# Reworking an antibody Fv against a sigma-70 region 2 domain

The target is an RNA polymerase sigma-70 region 2 domain-containing protein from Paenibacillus.

Target sequence: MDTDELIELVRLHGKSIYGFCYKLTGNKEDTDDLYQETFLKAVKLRPKMDASRNPKAFLISIAIRLHDRRAFGRSAVSGCV

Starting antibody Fv, heavy chain (HC) and light chain (LC), each numbered sequentially: VH: QVQLVQSGAEVKKPGSSVKVSCKASGGTSRAYVISWVRQAPGQGLEWMGWIVNLGGIPNYAQKFQGRVIITADESSNTAYMELNSLKSEDTAVYYCAKGEFKRDPKNPDSYVEVLDIWGQGTMVTVSS VL: DIVLTQTPLSLPVSLGDQASISCRSSQSVVDDDEDGYIHWYLQKPGQSPKLLIYKDSNRASGVPDRFSGSGSGTDFTLKISRVEAEDLGVYFCSQITPDFTSTFGAGTKLELK

Predicted starting complex, target first:
């Protein structure tokens, strides 16, 4: 993992992604979790993010998918799978 | 059940612009992605871009960068696609589509997103 | 960018025939945690595309079991065990990348001989 690239992405996009995560979750605790998960996932997917040529949109798409997965899991969970 | 309803057909002259609307109804999540896909007569499907309704953040296909403007009005659950500097080769049906999150029956902890909900399409004809 | 190549582009059949449609990806689409899967759509004349198969082999709701999808890596196949009149139309394979970019094959027209 290239930490310099992660730091650059957070420097460029961190404020706007945090704001988006807050709009999505509505509270600081869930925002901090979603924000952190979003950037951790972005590091894992860095080659695909670079190929997209739109890192902000890529980060937003990760945040939406992580948030929706939690919502989908809640509705489907209760001992059923 | 989510439905996407698009604005009606349009006839345009070369050099002009068109703006197509796509209204989502039926219990959408707070944030969702609307994709725009076009199909020229007798041709295949061509992805143009997408927008997140929440915050109005677009992403454009490189081919359309600079000519397409995709916007969203969160309060009305409506996305818009505007294509500028129209040419005859822009004659096509323009679709909006929304991803749906689906469980993999063979791997219940795995999920995939797929364009499952499509608007009815908007025919745009560019002719002099 | 991923390119999806479908073959054949036109597939003439008689009702009751088995049909097979191929989709080849320029890059592997199955080595990812959450994306890189092939989906299949049917578009009938004058209609929007309708989801048929998702994540290579899963039938969408209401899709008859005569439709099956298979494949891995870069090579994927849609099969129809016995073609019915309602199956005629254009079949597209598709992929969605992690950033919600969609890619489509050129389509395969399933038509009567």
């Amino acid at each position: 993992m290239d930490t310099d690239e992660l730091i650059e992405l957070v420097r460029l996009h961190g404020k706007s992604i945090y704001g988006f995560c807050y709009k999505l979750t509505g509270n600081k605790e869930d925002t901090d979790d979603l924000y952190q998960e979003t950037f951790l996932k972005a590091v894992k997917l860095r080659p695909k993010m670079d190929a997209s040529r739109n890192p902000k949109a890529f980060l937003i798409s990760i945040a939406i998918r992580l948030h929706d997965r939690r919502a989908f899991g809640r509705s489907a969970v209760s001992g059923c799978v | 059940q989510v439905q996407l309803v698009q604005s009606g057909a349009e006839v345009k002259k070369p050099g002009s612009s068109v703006k197509v609307s796509c209204k989502a109804s039926g219990g959408t999540s707070r944030a969702y992605v609307i994709s725009w896909v076009r199909q020229a007569p007798g041709q295949g499907l061509e992805w143009m871009g997408w927008i997140v309704n929440l915050g109005g953040i677009p992403n454009y296909a490189q081919k359309f960068q600079g000519r397409v403007i995709i916007t969203a009005d969160e309060s009305s659950n409506t996305a818009y696609m505007e294509l500028n500097s129209l040419k005859s080769e822009d004659t096509a049906v323009y679709y909006c589509a929304k991803g749906e999150f689906k469980r993999d029956p063979k791997n219940p902890d795995s999920y995939v997103e797929v364009l499952d909900i499509w608007g009815q399409g908007t025919m745009v004809t560019v002719s002099s | 960018d991923i390119v999806l190549t479908q073959t054949p582009l036109s597939l003439p059949v008689s009702l009751g025939d088995q049909a097979s449609i191929s989709c080849r990806s320029s890059q592997s689409v199955v080595d990812d945690d959450e994306d890189g899967y092939i989906h299949w759509y049917l578009q009938k004349p004058g209609q929007s595309p309708k989801l048929l198969i998702y994540k290579d082999s899963n039938r969408a709701s209401g899709v008859p079991d005569r439709f099956s999808g298979s494949g891995s890596g870069t090579d994927f196949t849609l099969k129809i065990s016995r073609v019915e009149a309602e199956d005629l139309g254009v079949y597209f394979c598709s992929q969605i990348t992690p950033d919600f970019t969609s890619t489509f094959g050129a389509g395969t027209k399933l038509e009567l001989k």

Every structure and outcome below is a structure prediction model's opinion of the interface, not a laboratory measurement.

## HC L54S + LC E34K

The first candidate changed both chains. HC L54, in CDR-H2, rested against target F20, K23 and L24, while LC E34, in CDR-L1, formed salt bridges with target K41 and R69. The pair was expected to reduce affinity greatly, so the parent sequence stayed as it was. Neither S54 nor K34 settled into a reliable modelled position. Serine offers little to a greasy patch, and K34 puts a positive charge where the target is already positive; either could explain the loss, and the pair cannot separate them.

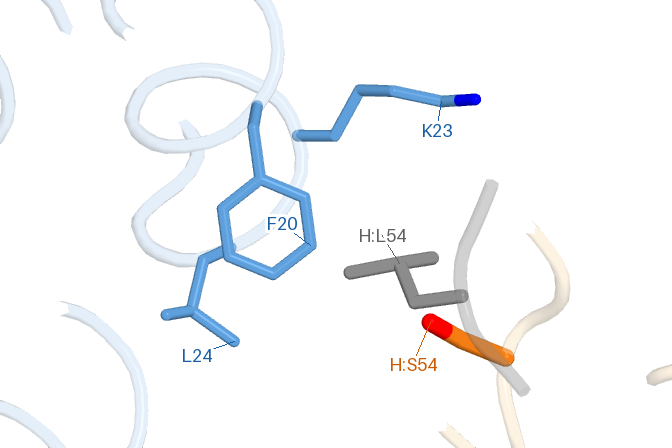
HC L54S laid onto the earlier pose, with the old side chain in gray, the new one in orange and target F20, K23 and L24 in blue. Throughout, dashed lines are the polar contacts of just the one model drawn; the text follows the consensus of the predictions, so the two can differ.

## HC P58S + HC E113Y

P58, in CDR-H2, made only slight contact with target N54 and A57. E113, in CDR-H3, was similarly marginal beside target R65. Replacing both gave a predicted gain in affinity, and both replacements were carried into the parent sequence. The backbone of S58 now hydrogen-bonded to N54, while Y113 still only grazed R65. Nearby, HC F101 exchanged R69 for R65, and HC L54 lost contact with F20 and L24. The new hydrogen bond may have helped, but the two edits were never tested apart.

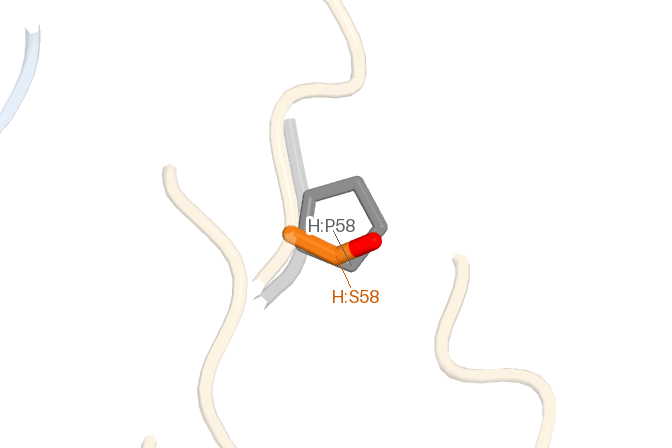
HC P58S, with no target residue close enough to be drawn.

## LC D35E

D35, in CDR-L1, formed a salt bridge with target K48. Lengthening it to glutamate left predicted affinity about where it was, and the parent sequence was kept. E35 made no lasting contact with the target. Because the negative charge remained in the same region, general attraction to the nearby lysine may have made up for the lost salt bridge.

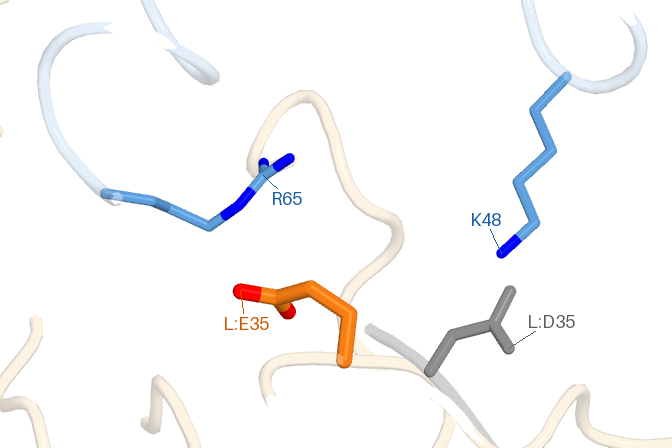
LC D35E, with target K48 and R65.

## LC D99S

D99, in CDR-L3, lay against target F58. With serine there, no clear change in binding was predicted, and the parent sequence stood. S99 touched M49, F58 and S61 only lightly. Elsewhere HC L54 regained F20, LC E34 formed a salt bridge with R65, and LC P98 reached M49. These gains may have balanced the weaker contact at position 99.

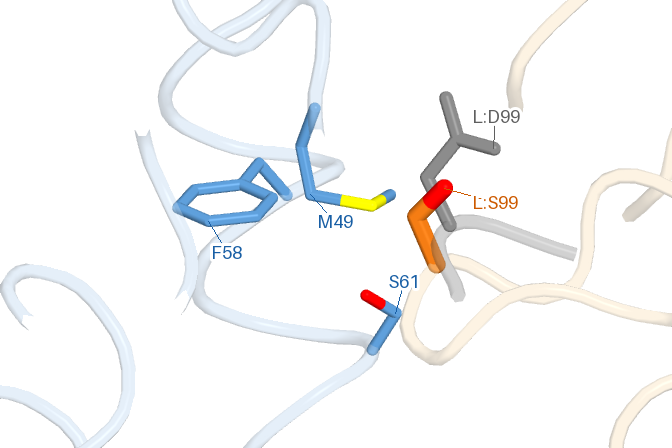
LC D99S, with target M49, F58 and S61.

## HC N59L + LC P98D

HC N59, in CDR-H2, sat against target A57. LC P98, in CDR-L3, lay against L45, K48 and F58, and its backbone hydrogen-bonded to S61 and R65. This candidate was expected to be a weaker binder than the parent sequence, which was retained. L59 covered R53 as well as A57. D98 gained a salt bridge with K48 and kept F58 and both backbone hydrogen bonds, but lost L45. A charged side chain suits K48 better than the greasy L45, which may be part of the cost, though N59L could share the blame.

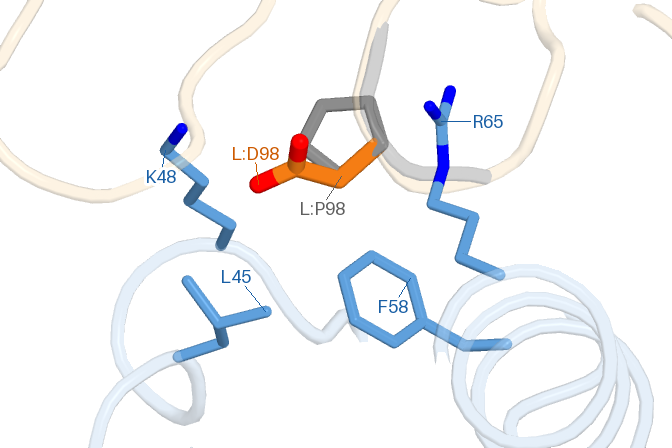
LC P98D, with target L45, K48, F58 and R65.

## LC D32E

D32, in CDR-L1, came only marginally close to target K44. Predicted affinity held steady when glutamate replaced it, and the parent sequence did not change. E32 had no lasting contact with the target. The charge was the same and there was little contact to lose, which fits the flat result.

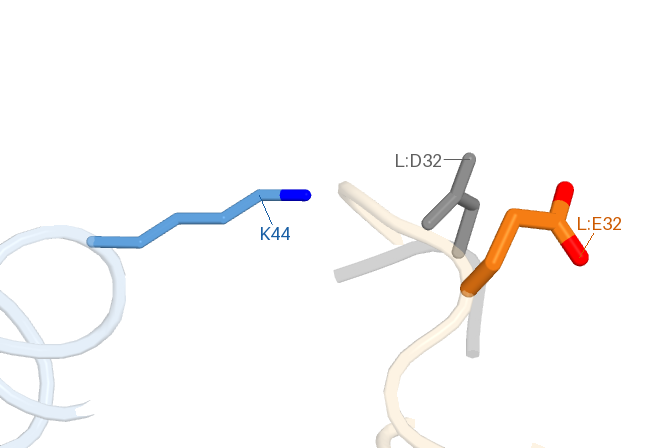
LC D32E, with target K44.

## HC R103H

R103, in CDR-H3, lightly brushed target F72. Histidine in its place made no clear difference to predicted affinity, so the parent sequence remained. H103 lay more fully against F72, as an aromatic ring plausibly would. That extra contact was apparently too small, or too well offset, to register.

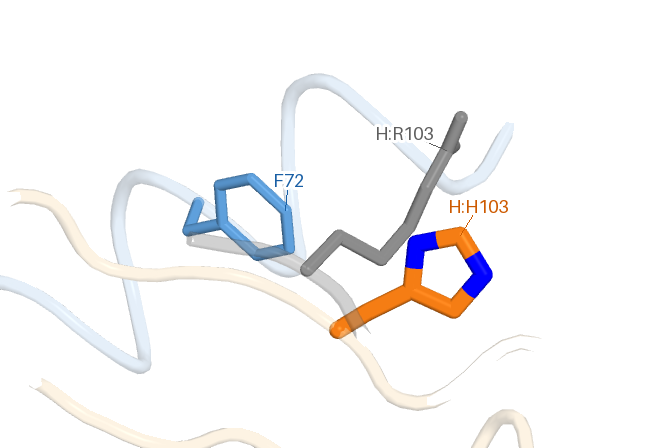
HC R103H, with target F72.

## LC D32Q + LC D35W

Both acidic residues of CDR-L1 were replaced together: D32, marginally near target K44, and D35, in a salt bridge with K48. The result was a predicted loss, and the parent sequence was kept. Q32 stayed marginal beside K44, and W35 found no lasting contact. Each position had tolerated glutamate, so the likelier problem is the loss of negative charge beside the target's lysines.

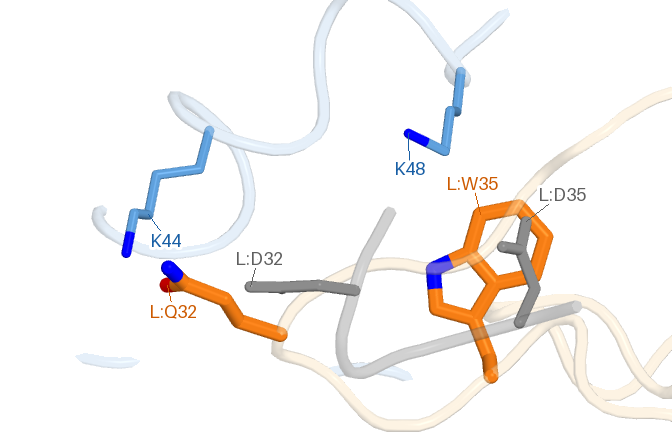
LC D32Q and D35W, with target K44 and K48.

## HC S58R + LC D99Y

S58 held target N54 through a backbone hydrogen bond, and D99 lay against F58. With both replaced, predicted affinity fell sharply, and the parent sequence was left alone. R58 kept the backbone hydrogen bond. Y99 kept F58, added R53, and hydrogen-bonded to the backbone of D50. HC A31 also gained L24, while LC P98 lost its backbone hydrogen bond to R65. These contacts do not explain so large a loss; the bulk added at both positions may have fitted poorly.

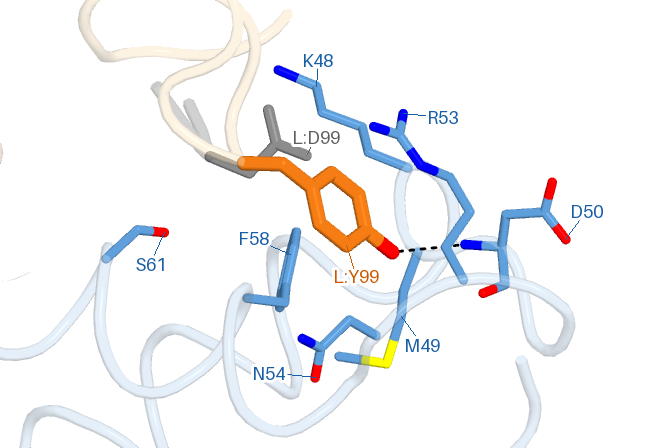
LC D99Y, with target K48, M49, D50, R53, N54, F58 and S61.

## LC T101R

T101, in CDR-L3, had no lasting contact with the target. Arginine there was expected to enhance affinity, and R101 joined the parent sequence. The reason is unclear: R101 sat near target R53, a like charge that should repel it. HC N59 gained contact with N54, but LC P98 lost its backbone hydrogen bond to S61. The contacts leave the gain unexplained.

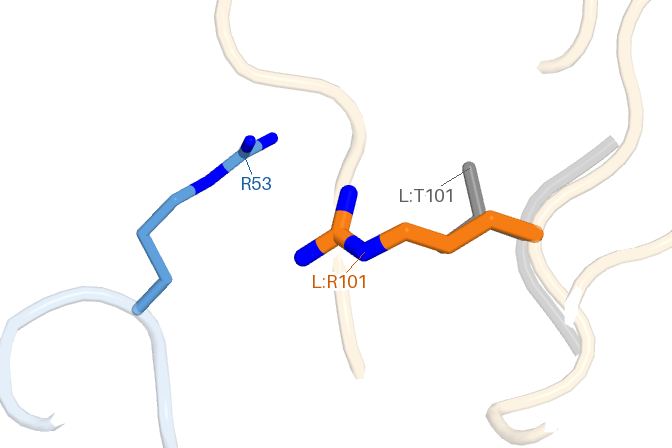
LC T101R, with target R53.

## HC V52M

V52, in CDR-H2, nestled against target F20 and I64. Exchanging it for methionine brought a large predicted loss, and the parent sequence was kept. M52 touched the same two residues, and the only other listed change was HC N59 losing N54. Methionine is also hydrophobic, so its greater length, rather than its polarity, is the likelier difficulty, though the contacts do not show it directly.

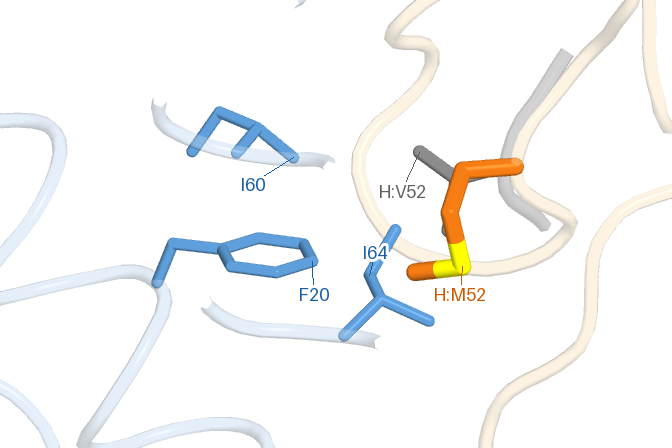
HC V52M, with target F20, I60 and I64.

## LC P98Y

In the current parent sequence, P98 lay against target F58 and made a backbone hydrogen bond to R65. Predicted affinity rose with tyrosine, and Y98 was carried forward. It kept both contacts and added L45, I62 and R65 to its packing. LC D32 also gained a salt bridge with K48, while LC T97 lost its backbone hydrogen bond to R65. A large aromatic side chain can cover more of this mostly hydrophobic patch than proline, which probably accounts for the gain.

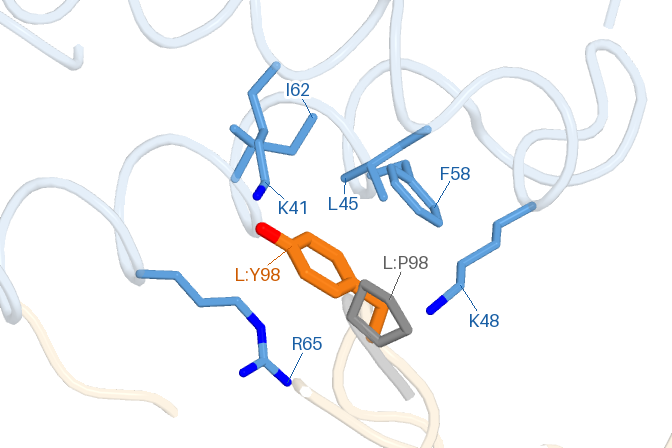
LC P98Y, with target K41, L45, K48, F58, I62 and R65.

## HC F101Y

F101, in CDR-H3, rested against target I64, R65 and D68. Tyrosine was expected to bind about equally well, and the parent sequence was unchanged. Y101 hydrogen-bonded to D68 and touched F72, but gave up I64 and R65. LC T97 regained its backbone hydrogen bond to R65, LC Y98 reached K41, and HC R30 lost L24. The polar gain may simply have offset the lost packing.

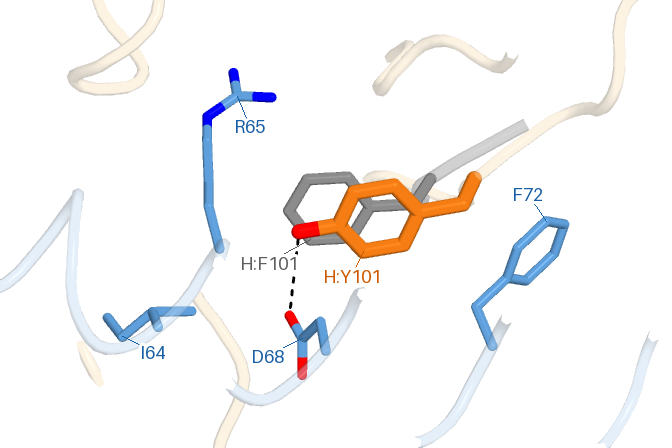
HC F101Y, with target I64, R65, D68 and F72.

## HC A31Q

A31, in CDR-H1, only skimmed target L24. Glutamine produced no clear shift in predicted affinity, leaving the parent sequence in place. Q31 lay more firmly against L24, but HC R30 lost that same residue and HC I57 lost K56. LC T97 regained its backbone hydrogen bond to R65. Overall, contacts seem to have been traded rather than added.

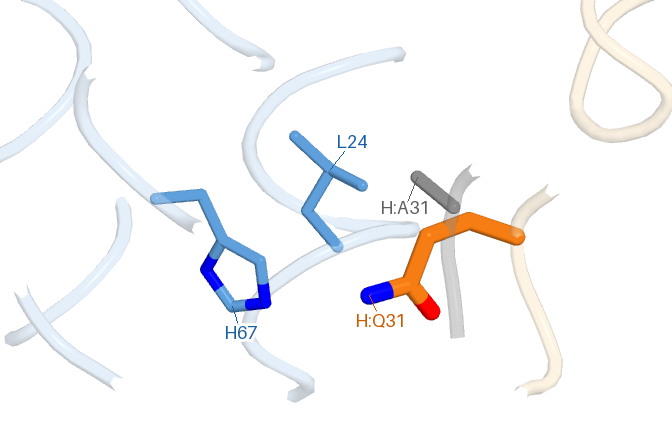
HC A31Q, with target L24 and H67.

## HC L54D + LC R101K

L54 lay against target F20 and K23, and R101 sat near the like-charged R53. Changing both was expected to reduce affinity, so the parent sequence stayed. D54 formed a salt bridge with K23 but lost F20, and K101 remained near R53. HC R30, V52 and N59 lost L24, I64 and N54 respectively, while LC T97 regained its backbone hydrogen bond to R65. Aspartate suits K23 but not the hydrophobic F20, a plausible cause, although R101K may have contributed.

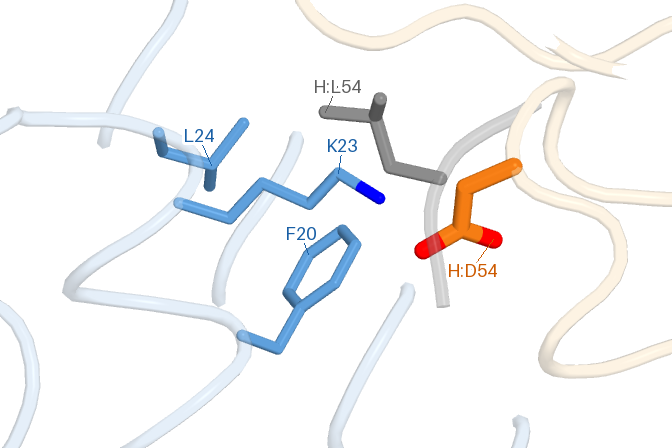
HC L54D, with target F20, K23 and L24.

## LC T97D + LC D99T

T97 was marginal beside target R65, and D99 lay against F58. Together, the replacements gave a predicted loss, and the parent sequence was kept. D97 and T99 held much the same contacts as before. LC E34 gained a salt bridge with R65, and LC Y98 gained K48 and a backbone hydrogen bond to S61. Across the interface, however, HC I57 lost A57, S58 lost its backbone hydrogen bond to N54, and N59 lost N54. That loosening fits the loss, but its origin is not evident.

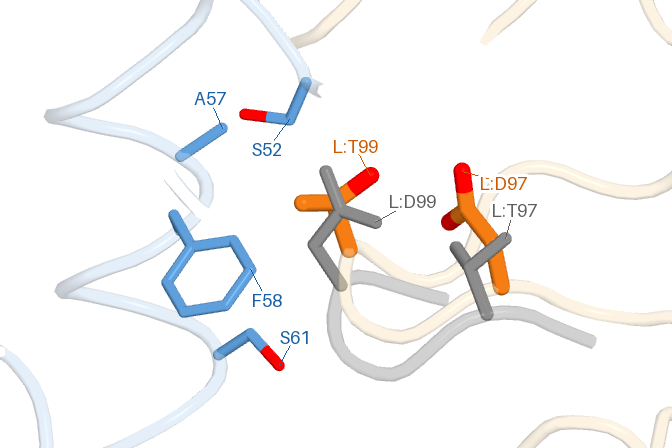
LC T97D and D99T, with target S52, A57, F58 and S61.

## LC D99S + LC R101Y

D99 lay against target F58, and R101 sat near R53. This candidate was expected to be a much weaker binder, and the parent sequence was retained. S99 still touched F58, while Y101 had no lasting contact. LC E34 exchanged its salt bridge with K41 for one with R65, LC D1 lost its salt bridge with R53, and LC T97 regained its backbone hydrogen bond to R65. D99S alone had made no clear difference in an earlier parent sequence, so suspicion falls on R101Y, without proof.

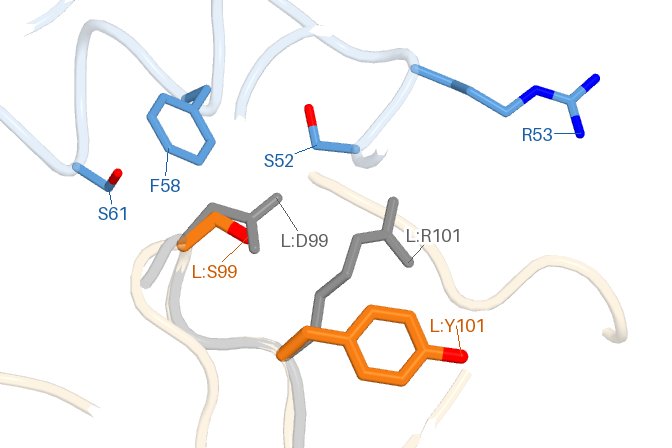
LC D99S and R101Y, with target S52, R53, F58 and S61.

## LC E34D + LC Y98P

E34 formed a salt bridge with target K41, and Y98 covered L45, F58, I62 and R65. Replacing both led to a predicted loss, and the parent sequence stood. D34 paired with R69 instead of K41. P98 kept its backbone hydrogen bond to R65 and touched L45, K48 and F58, but no longer covered I62. LC T97 regained its backbone hydrogen bond to R65, and HC I57 lost K56. Losing the aromatic side chain is a likely cause, in keeping with the earlier P98Y result, but E34D may also have mattered.

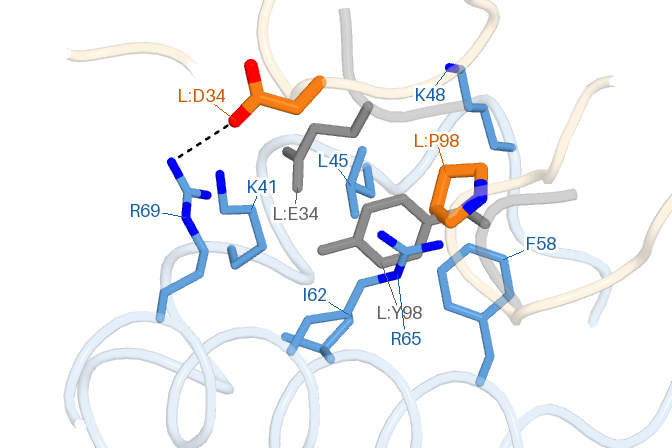
LC E34D and Y98P, with target K41, L45, K48, F58, I62, R65 and R69.

## The final design

The best design was the last parent sequence, carrying HC P58S, HC E113Y, LC T101R and LC P98Y. Compared with the starting antibody, it showed a large predicted gain in affinity.

Final design: VH: QVQLVQSGAEVKKPGSSVKVSCKASGGTSRAYVISWVRQAPGQGLEWMGWIVNLGGISNYAQKFQGRVIITADESSNTAYMELNSLKSEDTAVYYCAKGEFKRDPKNPDSYVYVLDIWGQGTMVTVSS VL: DIVLTQTPLSLPVSLGDQASISCRSSQSVVDDDEDGYIHWYLQKPGQSPKLLIYKDSNRASGVPDRFSGSGSGTDFTLKISRVEAEDLGVYFCSQITYDFRSTFGAGTKLELK

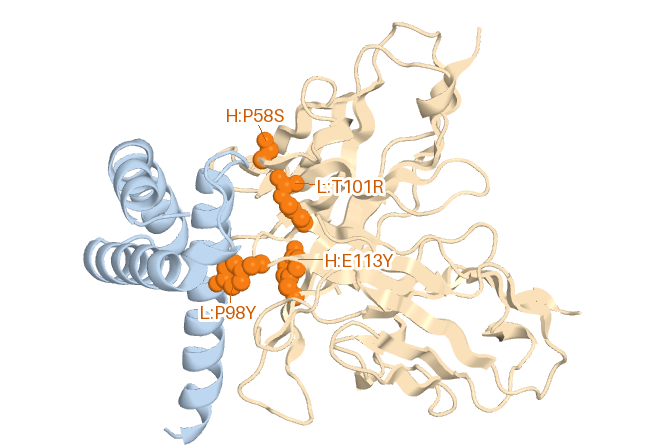
The whole final complex, with the target in pale blue, the binder in pale orange and the side chains that differ from the start as orange spheres.

## What this target wants from a binder

The predictions favor a hydrophobic CDR-H2 facing target F20 and I64. HC V52 is best left as valine, since even methionine was costly. HC L54 should probably stay greasy: serine and aspartate both accompanied losses, though always beside a second edit. At HC 58, serine is favored over proline, with some doubt because E113Y came with it. In CDR-H3, an aromatic residue at 101 suits the surface around I64, R65 and D68, with phenylalanine and tyrosine predicted to be equivalent. Position 103 accepted arginine or histidine beside F72.

On the light chain, the clearest lesson is tyrosine at 98, where a broad aromatic side chain covers L45, F58 and I62. Acidic residues at 32, 34 and 35 suit the target's K41 and K48. Glutamate served as well as aspartate at 32 and 35, but removing both charges together was unfavorable. At 99, serine alone was tolerated, while a bulky tyrosine appeared only in a poor pair. Arginine is favored at 101, for reasons the contacts do not reveal.

The main things to avoid are polar or charged side chains against the greasy patches, loss of negative charge near the lysines, and extra bulk where the fit is already close. A new contact alone is weak evidence: several candidates gained salt bridges or hydrogen bonds and were still predicted to bind less well.